Student: The target is an ImmA/IrrE family metallo-endopeptidase from Bacteroidota, and the binder is a 78-residue minibinder.
Target sequence: MFLQPSDFFQQLQQLCLKAGVIVVYSPSLPSVPIHGATRWNNNIPLIQLTGRYKQNDIFWFTFFHEAGHILEHSKKYISLENISYKGEDERFEKEADNIAIEYTFSTKNEAKFLALDSFEDDVIESFAQKNKIHPAIIVGRLQYKRLISFKEKRHFFVPINLGE
Starting binder sequence: SKKYEKEIKEYEEMYEYLKEEAKEDDKEIKKFFKKFEKSFKKIKKEVKDPKEKSEKLDKAIRKERGLQYKYAYQKLSN

Here is the predicted structure of the unmutated complex.
């Protein structure tokens, strides 16, 4: 029996805590699936990850979306899951999405990748290593933009287990 | 202005926390902190308006966090 089944997540929590940010995993109820939330406990920001992340690109996108609220939005903004956003809140959510895009697979890097005019595994892997991007994130972006089908390249995806 | 003075005090507490965490960290984290420390101290000393000071201190803290998030992502992605 391993005492530390997910060393990856513990390392992420420790690195974020060094930046004064608490990261917790608190899975939501099965009937109310949500991705994550950002809030302030007093004046200390907290990222709550609540989803199942069958694909590691979804995990990183969710993490940086929530981190984006801490990076771009003041303590006066509280991101509430399951609420339809309008006006100023919709702009803040879009800004958080843009941060997640830029921290994972930037639009500049996406343009560079597409200019290679190839989706072969070795091209994806080489570009990912050179630019320090998870190859799953490249594949996820290609699927999102419908440049490949959602069934293609799935061997790049690794589930992330945050400890149930 | 009492709102902003409370915020400034909170940012000063966060600064002290980040300072302590950087002491025992690797060279990149220490490098990020040294640049951040210089900016934070300059704002605290030279900006007089409480609202402007609070906003600039907050921005400096957010920039430091962003550098550390990117470093963490790159370190854990490989």
The structures here are computed, and every gain or loss in binding is a prediction, not a measurement.

Student: The first candidate carries D25G and E55K. Asp25 sits in a binder loop, where it touches the target's Lys18 and forms a salt bridge with it. Glu55, on helix 3, has no steady contact with the target. What happens?

Tutor: Predicted affinity is lower, so the starting design remains the current lead. The model no longer places this candidate reliably on the target, so there are no new contacts to read. Gly25 has no side chain to pair with Lys18, but E55K changes a charge at the same time, and nothing here separates the two.

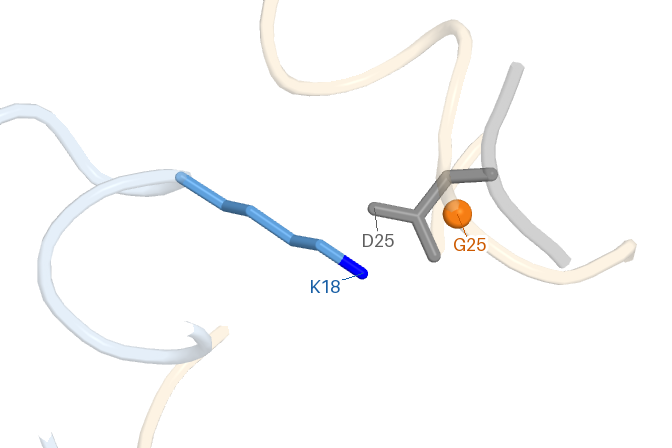
D25G in close-up, with the old side chain in gray, the new residue in orange and the target's Lys18 in blue. Each close-up shows one of several predicted models, with close polar atoms joined by dashes; the description keeps to bonds found in a majority of the models.

Student: Next come G66Y and S77N, both on helix 3. Gly66 only grazes the target's Leu71 and Tyr103, while Ser77 rests against the target's His134. Is there room for larger side chains?

Tutor: The pair is disfavored by the calculation, and the current lead stays as it was. Again the model can't settle on a dependable placement, so the contacts of Tyr66 and Asn77 are unknown. Tyrosine is far bulkier than glycine, so crowding at position 66 is a reasonable suspicion, though S77N may share the blame.

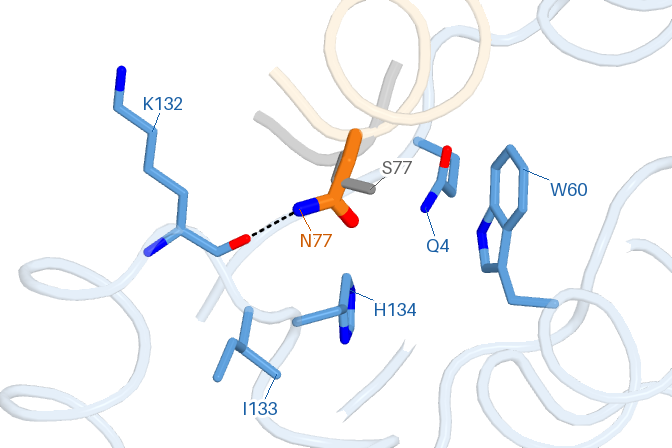
S77N in close-up, with the target's Gln4, Trp60, Lys132, Ile133 and His134.

Student: Now E64Y and Q68V, again on helix 3. Glu64 has no steady contact. The side chain of Gln68 touches the target's Ala19 and hydrogen-bonds to its backbone, a bond valine can't make. Does that matter?

Tutor: Taken together, these mutations are expected to help, and this candidate becomes the current lead. Val68 still rests on Ala19, without the hydrogen bond, and Tyr64 lightly touches the target's Lys18 and Ala19. Further along the helix, the side chain of Tyr73 gains a hydrogen bond to the backbone of the target's Thr104, while Leu76 loses its contacts with Phe8 and Leu15. A nonpolar valine probably suits a small nonpolar alanine, but the two mutations can't be credited separately.

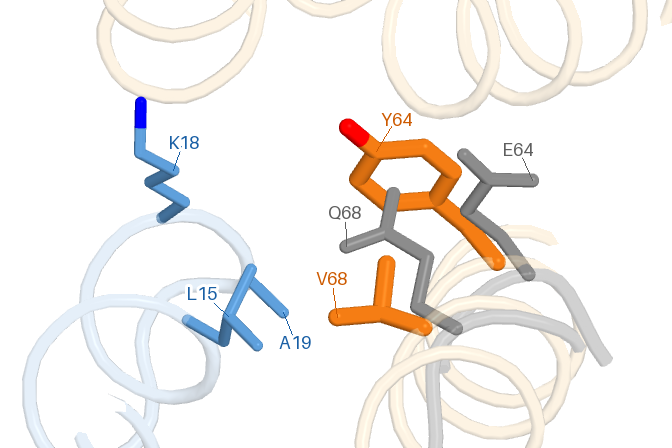
Q68V and E64Y in close-up, with the target's Leu15, Lys18 and Ala19.

Student: The next candidate has one mutation, R62W. In the current lead, Arg62 on helix 3 lies against the target's Ile70 and Leu71, and its side chain hydrogen-bonds to the backbone of Leu71. Could a big aromatic ring cover more?

Tutor: It does cover more, yet predicted affinity is lower, and the mutation isn't kept. Trp62 touches the target's Val21 and Pro45 as well as Ile70 and Leu71, and the binder's Gln74 picks up a contact with Lys132. The hydrogen bond to Leu71 is gone. Tryptophan may simply be too large for this spot; in any case, a longer list of contacts doesn't guarantee a better prediction.

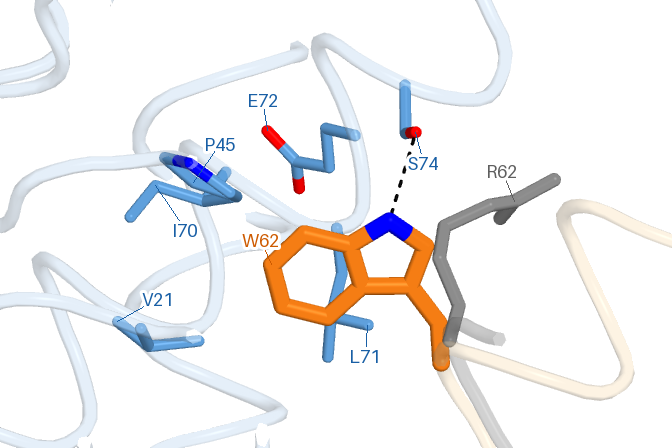
R62W in close-up, with the target's Val21, Pro45, Ile70, Leu71, Glu72 and Ser74.

Student: What about F32E with Y73F? Phe32, on helix 2, has no steady contact with the target. Tyr73, on helix 3, touches Trp60, Phe64, Thr104 and Ile137 of the target, and its side chain hydrogen-bonds to the backbone of Thr104.

Tutor: This pair is expected to hurt, so the current lead keeps both Phe32 and Tyr73. Phe73 holds all four contacts and adds the target's Tyr103, but it loses the hydrogen bond. Glu32 still has no steady contact. The interface doesn't show which mutation is responsible. Since Phe32 doesn't face the target, a charged replacement might instead disturb the binder itself, but that is only a possibility.

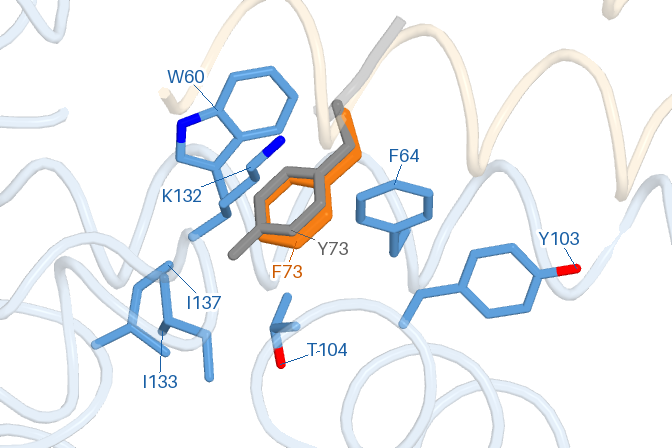
Y73F in close-up, with the target's Trp60, Phe64, Tyr103, Thr104, Lys132, Ile133 and Ile137.

Student: Position 25 returns, this time alone, as D25A. In the current lead, Asp25 no longer has a steady contact with the target. What does alanine do there?

Tutor: The change is favored by the calculation, and D25A joins the current lead. Ala25 now rests against the target's Lys18, and the binder's Glu21 forms a salt bridge with that same lysine. Perhaps the small, uncharged alanine fits beside Lys18 while Glu21 supplies the opposite charge. As the only mutation, D25A owns this predicted gain.

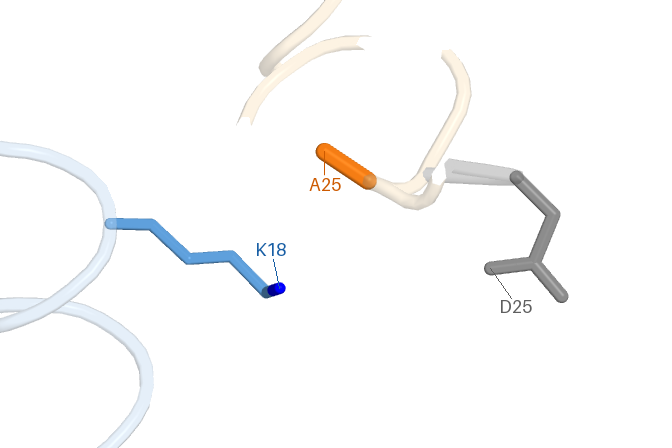
D25A in close-up, with the target's Lys18.

Student: Next, E24R and R62I. Glu24, on helix 1, barely reaches the target's Lys18. Arg62 lies on the target's Leu71, and its side chain hydrogen-bonds to the backbones of Leu71 and His73. Is losing those bonds costly?

Tutor: Predicted affinity is essentially unchanged, so the current lead stays in place without either mutation. Ile62 keeps the contact with Leu71 but makes neither hydrogen bond. Arg24 still just brushes Lys18, and the binder's Met14 gains a contact with the target's Gly20. Isoleucine's nonpolar match to Leu71 may offset the lost bonds, although two opposing effects could also be canceling out.

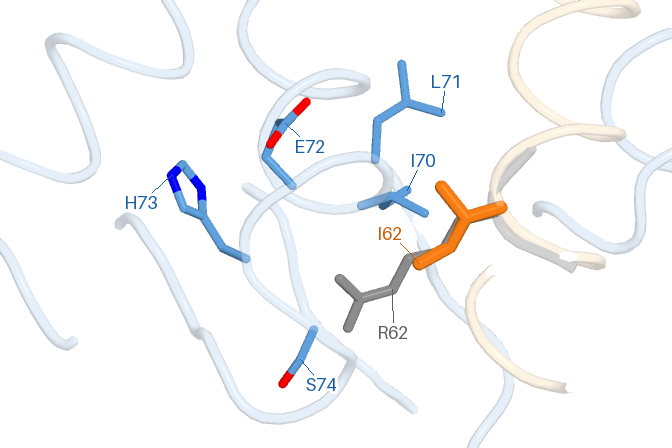
R62I in close-up, with the target's Ile70, Leu71, Glu72, His73 and Ser74.

Student: Now Y17F and Y73F together. Tyr17, on helix 1, touches the target's Gly20, and its side chain hydrogen-bonds to the backbone of Leu17. Tyr73 has the same contacts as before, including its bond to the backbone of Thr104. Each mutation removes a hydroxyl. Is that a loss?

Tutor: Not according to the model: predicted affinity is higher, and both mutations enter the current lead. Phe17 touches the target's Leu17 and Gly20, while Phe73 retains Trp60, Phe64, Thr104 and Ile137. Both old hydrogen bonds disappear, but the side chain of Tyr64 gains one to the backbone of Lys18. Phenylalanine's less polar ring may suit these largely nonpolar surroundings. How much each mutation contributes is unknown.

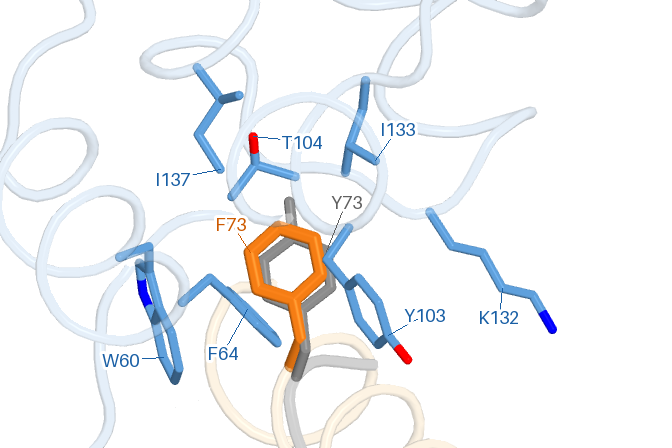
Y73F in close-up, with the target's Trp60, Phe64, Tyr103, Thr104, Lys132, Ile133 and Ile137.

Student: Consider R65L and G66N. The side chain of Arg65, on helix 3, hydrogen-bonds to the backbones of the target's Ala19 and Gly20, and it touches Ala19, Val21, Pro45 and Ile70. Gly66 beside it grazes Leu71 and Tyr103. With so many nonpolar neighbors, would leucine do?

Tutor: The calculation strongly disfavors this pair, and the current lead doesn't change. No reliable placement remains from which to read new contacts. Leucine can touch nonpolar neighbors, but its side chain can't make arginine's hydrogen bonds, which is a likely part of the loss. Asn66 also puts a larger side chain where glycine was, so the fault can't be assigned to one position.

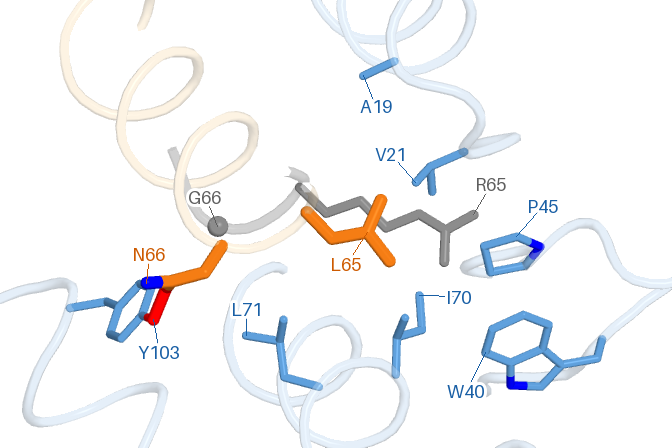
R65L and G66N in close-up, with the target's Ala19, Val21, Trp40, Pro45, Ile70, Leu71 and Tyr103.

Student: E21L and Y64D both concern the target's Lys18. Glu21, on helix 1, touches it and forms a salt bridge with it. The side chain of Tyr64 hydrogen-bonds to its backbone. What if both change?

Tutor: Predicted affinity falls sharply, and neither mutation is carried forward. The whole binder shifts on the target. Leu21 only skims the target's Leu15, and Asp64 finds no steady contact. Glu10 loses the target's Asn43, and Phe17 trades Leu17 and Gly20 for Leu15 and Lys18. Leucine has no charge to pair with Lys18, which probably contributes, but the two mutations remain entangled.

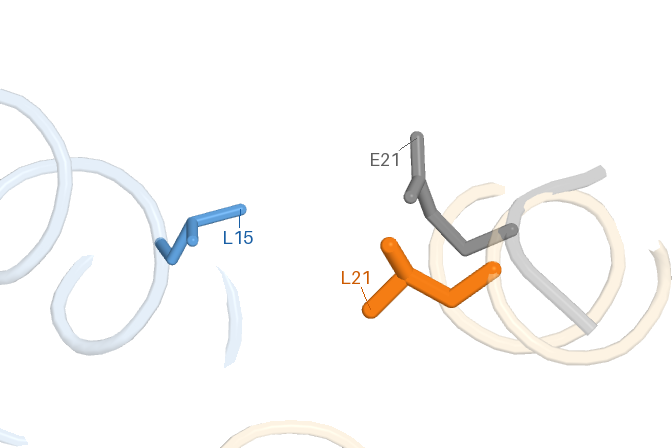
E21L in close-up, with the target's Leu15.

Student: The next candidate combines A72D and F73K. On helix 3, Ala72 touches the target's Leu15, and Phe73 sits among Trp60, Phe64, Thr104 and Ile137. Can charged side chains work there?

Tutor: Together they are expected to hurt badly, so Ala72 and Phe73 stay in the current lead. The model offers no trustworthy placement for the altered binder. Both mutations bring charge to mostly nonpolar surroundings, a plausible reason for the drop, though it can't be divided between them.

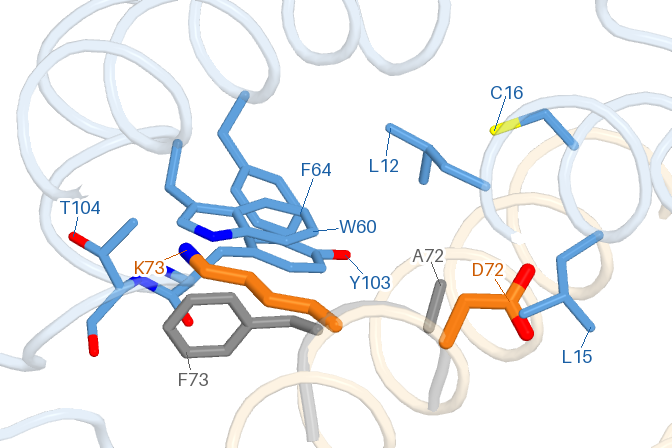
F73K and A72D in close-up, with the target's Leu12, Leu15, Cys16, Trp60, Phe64, Tyr103 and Thr104.

Student: A25D and F73Y restore two residues from the starting design. Ala25 currently touches the target's Lys18, and Phe73 keeps the four contacts just listed. Might the polar groups now pay off?

Tutor: They don't in this prediction: affinity is much lower, and the current lead stands. Asp25 does form a salt bridge with Lys18, and the side chain of Tyr73 hydrogen-bonds to the backbone of the target's His134. However, Tyr73 loses Thr104, Tyr64 loses its hydrogen bond to the backbone of Lys18, and the binder's Ile29 loses Leu15. The new polar links seem not to repay those losses, whichever mutation matters more.

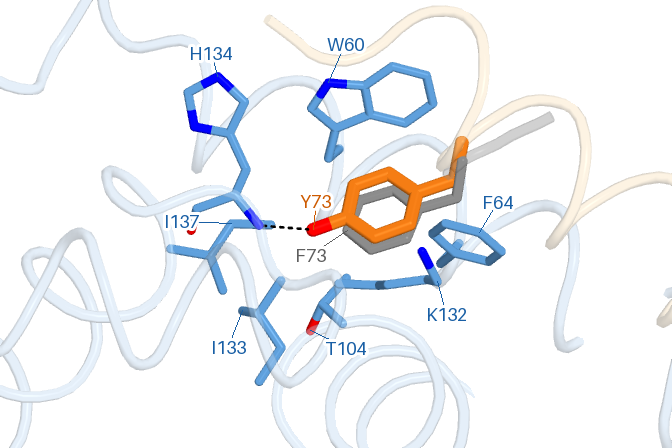
F73Y in close-up, with the target's Trp60, Phe64, Thr104, Lys132, Ile133, His134 and Ile137.

Student: Y69F is tried alone. Tyr69, on helix 3, touches Cys16, Val21, Phe63, Phe64, Ala67 and Leu71 of the target. What does removing its hydroxyl do?

Tutor: The calculation favors it, and Y69F becomes part of the current lead. Phe69 touches the same six target residues, while Ile29 loses its contact with Leu15. The contact list therefore doesn't explain the gain. A likely reason is that the less polar ring is more at home among these nonpolar side chains.

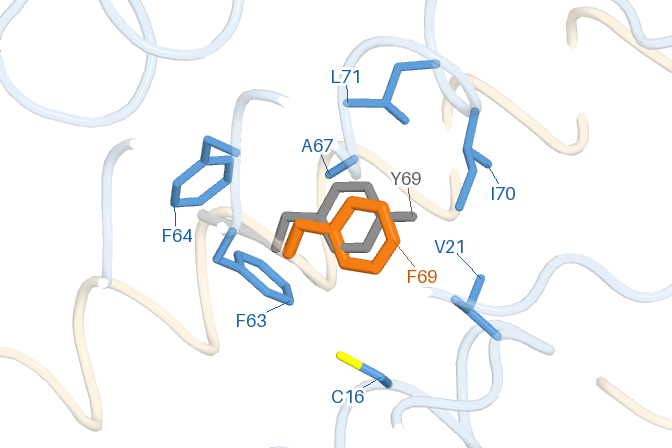
Y69F in close-up, with the target's Cys16, Val21, Phe63, Phe64, Ala67, Ile70 and Leu71.

Student: How about L18Y with L76M? Leu18, on helix 1, rests on the target's Ala19. Leu76, near the end of helix 3, touches Phe8, Gln11, Leu12, Leu15 and Trp60.

Tutor: Predicted affinity is lower, and both leucines remain in the current lead. Tyr18 keeps Ala19 and adds the target's Gly20, but Met76 loses Leu15. Elsewhere, Arg65 loses its hydrogen bond to the backbone of Gly20, and Ser77 loses Trp60. Leucine may fill the nonpolar site at position 76 better than methionine, but L18Y could be just as responsible.

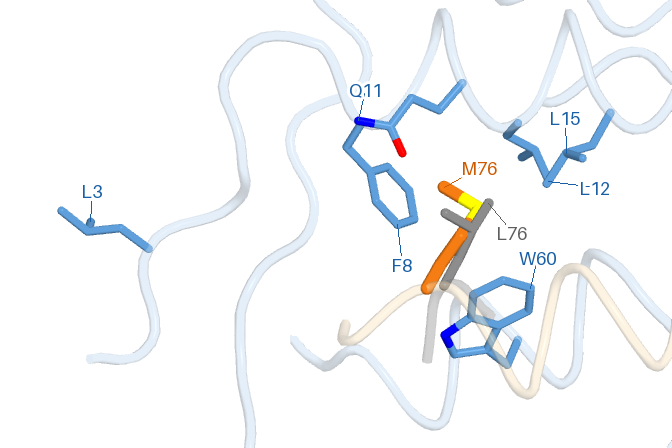
L76M in close-up, with the target's Leu3, Phe8, Gln11, Leu12, Leu15 and Trp60.

Student: Position 69 is revisited with F69W. Phe69 still touches the six target residues named earlier. Would a larger aromatic ring do more?

Tutor: It is predicted to do much worse, so Phe69 stays. Trp69 gains the target's Ala19 and Ile70 but loses Phe63 and Phe64. Ala25 also loses Lys18, and Tyr64 loses its hydrogen bond to that lysine's backbone. Tryptophan's extra size is the likely problem, since the ring is still aromatic and largely nonpolar.

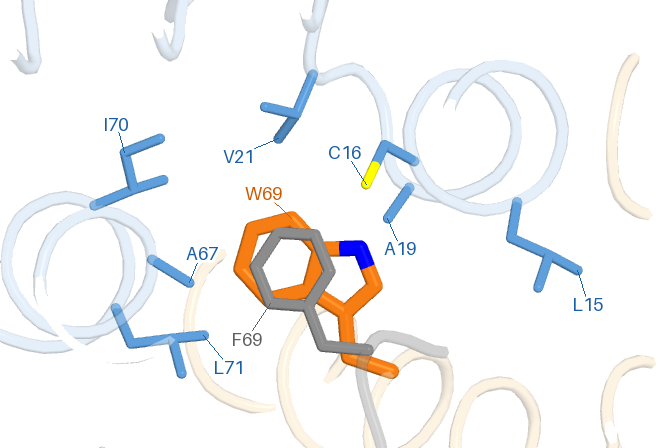
F69W in close-up, with the target's Leu15, Cys16, Ala19, Val21, Ala67, Ile70 and Leu71.

Student: So which design is best overall, and what does this target want from a binder?

Tutor: The best is the one that gained Y69F. It carries Y17F, D25A, E64Y, Q68V, Y69F and Y73F, and its predicted affinity is far higher than the starting design's.
Best binder sequence: SKKYEKEIKEYEEMYEFLKEEAKEADKEIKKFFKKFEKSFKKIKKEVKDPKEKSEKLDKAIRKYRGLVFKYAFQKLSN

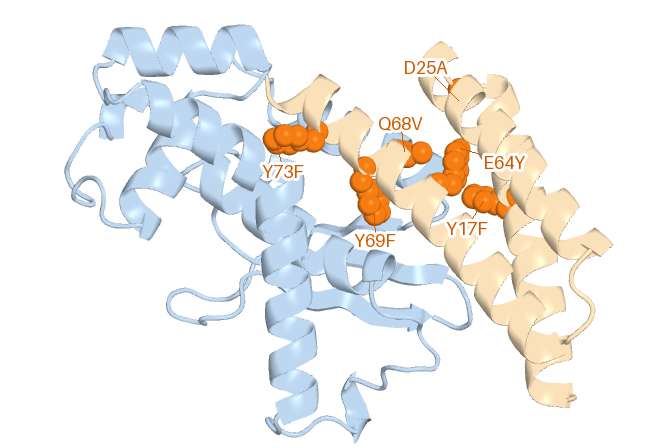
The whole complex, with the target in pale blue, the binder in pale orange and the side chains that differ from the start as orange spheres.

Tutor: The predictions favor a helix 3 that carries most of the interface. Position 69 wants phenylalanine: tyrosine ranks lower and tryptophan much lower, each tested alone. Position 73 also seems to want an aromatic, probably phenylalanine, though all its evidence comes from paired mutations. Leucine at 76, alanine at 72 and valine at 68 suit their nonpolar neighbors, with the same caution.

Polar groups still have a place. Arg65 reaches the target's backbone at Ala19 and Gly20, and Glu21 pairs with Lys18; replacing either, alongside another mutation, goes with a large predicted loss. Beside Lys18, alanine at position 25 is favored over aspartate. Position 62 disfavors tryptophan, while isoleucine looks tolerable.

What to avoid, then, is charge among the nonpolar residues around positions 72 and 73, oversized rings at 62 and 69, and probably any side chain at Gly66, where both attempts rank lower in paired tests. And don't judge a mutation by counting contacts: some candidates gain them and are still predicted to bind less well.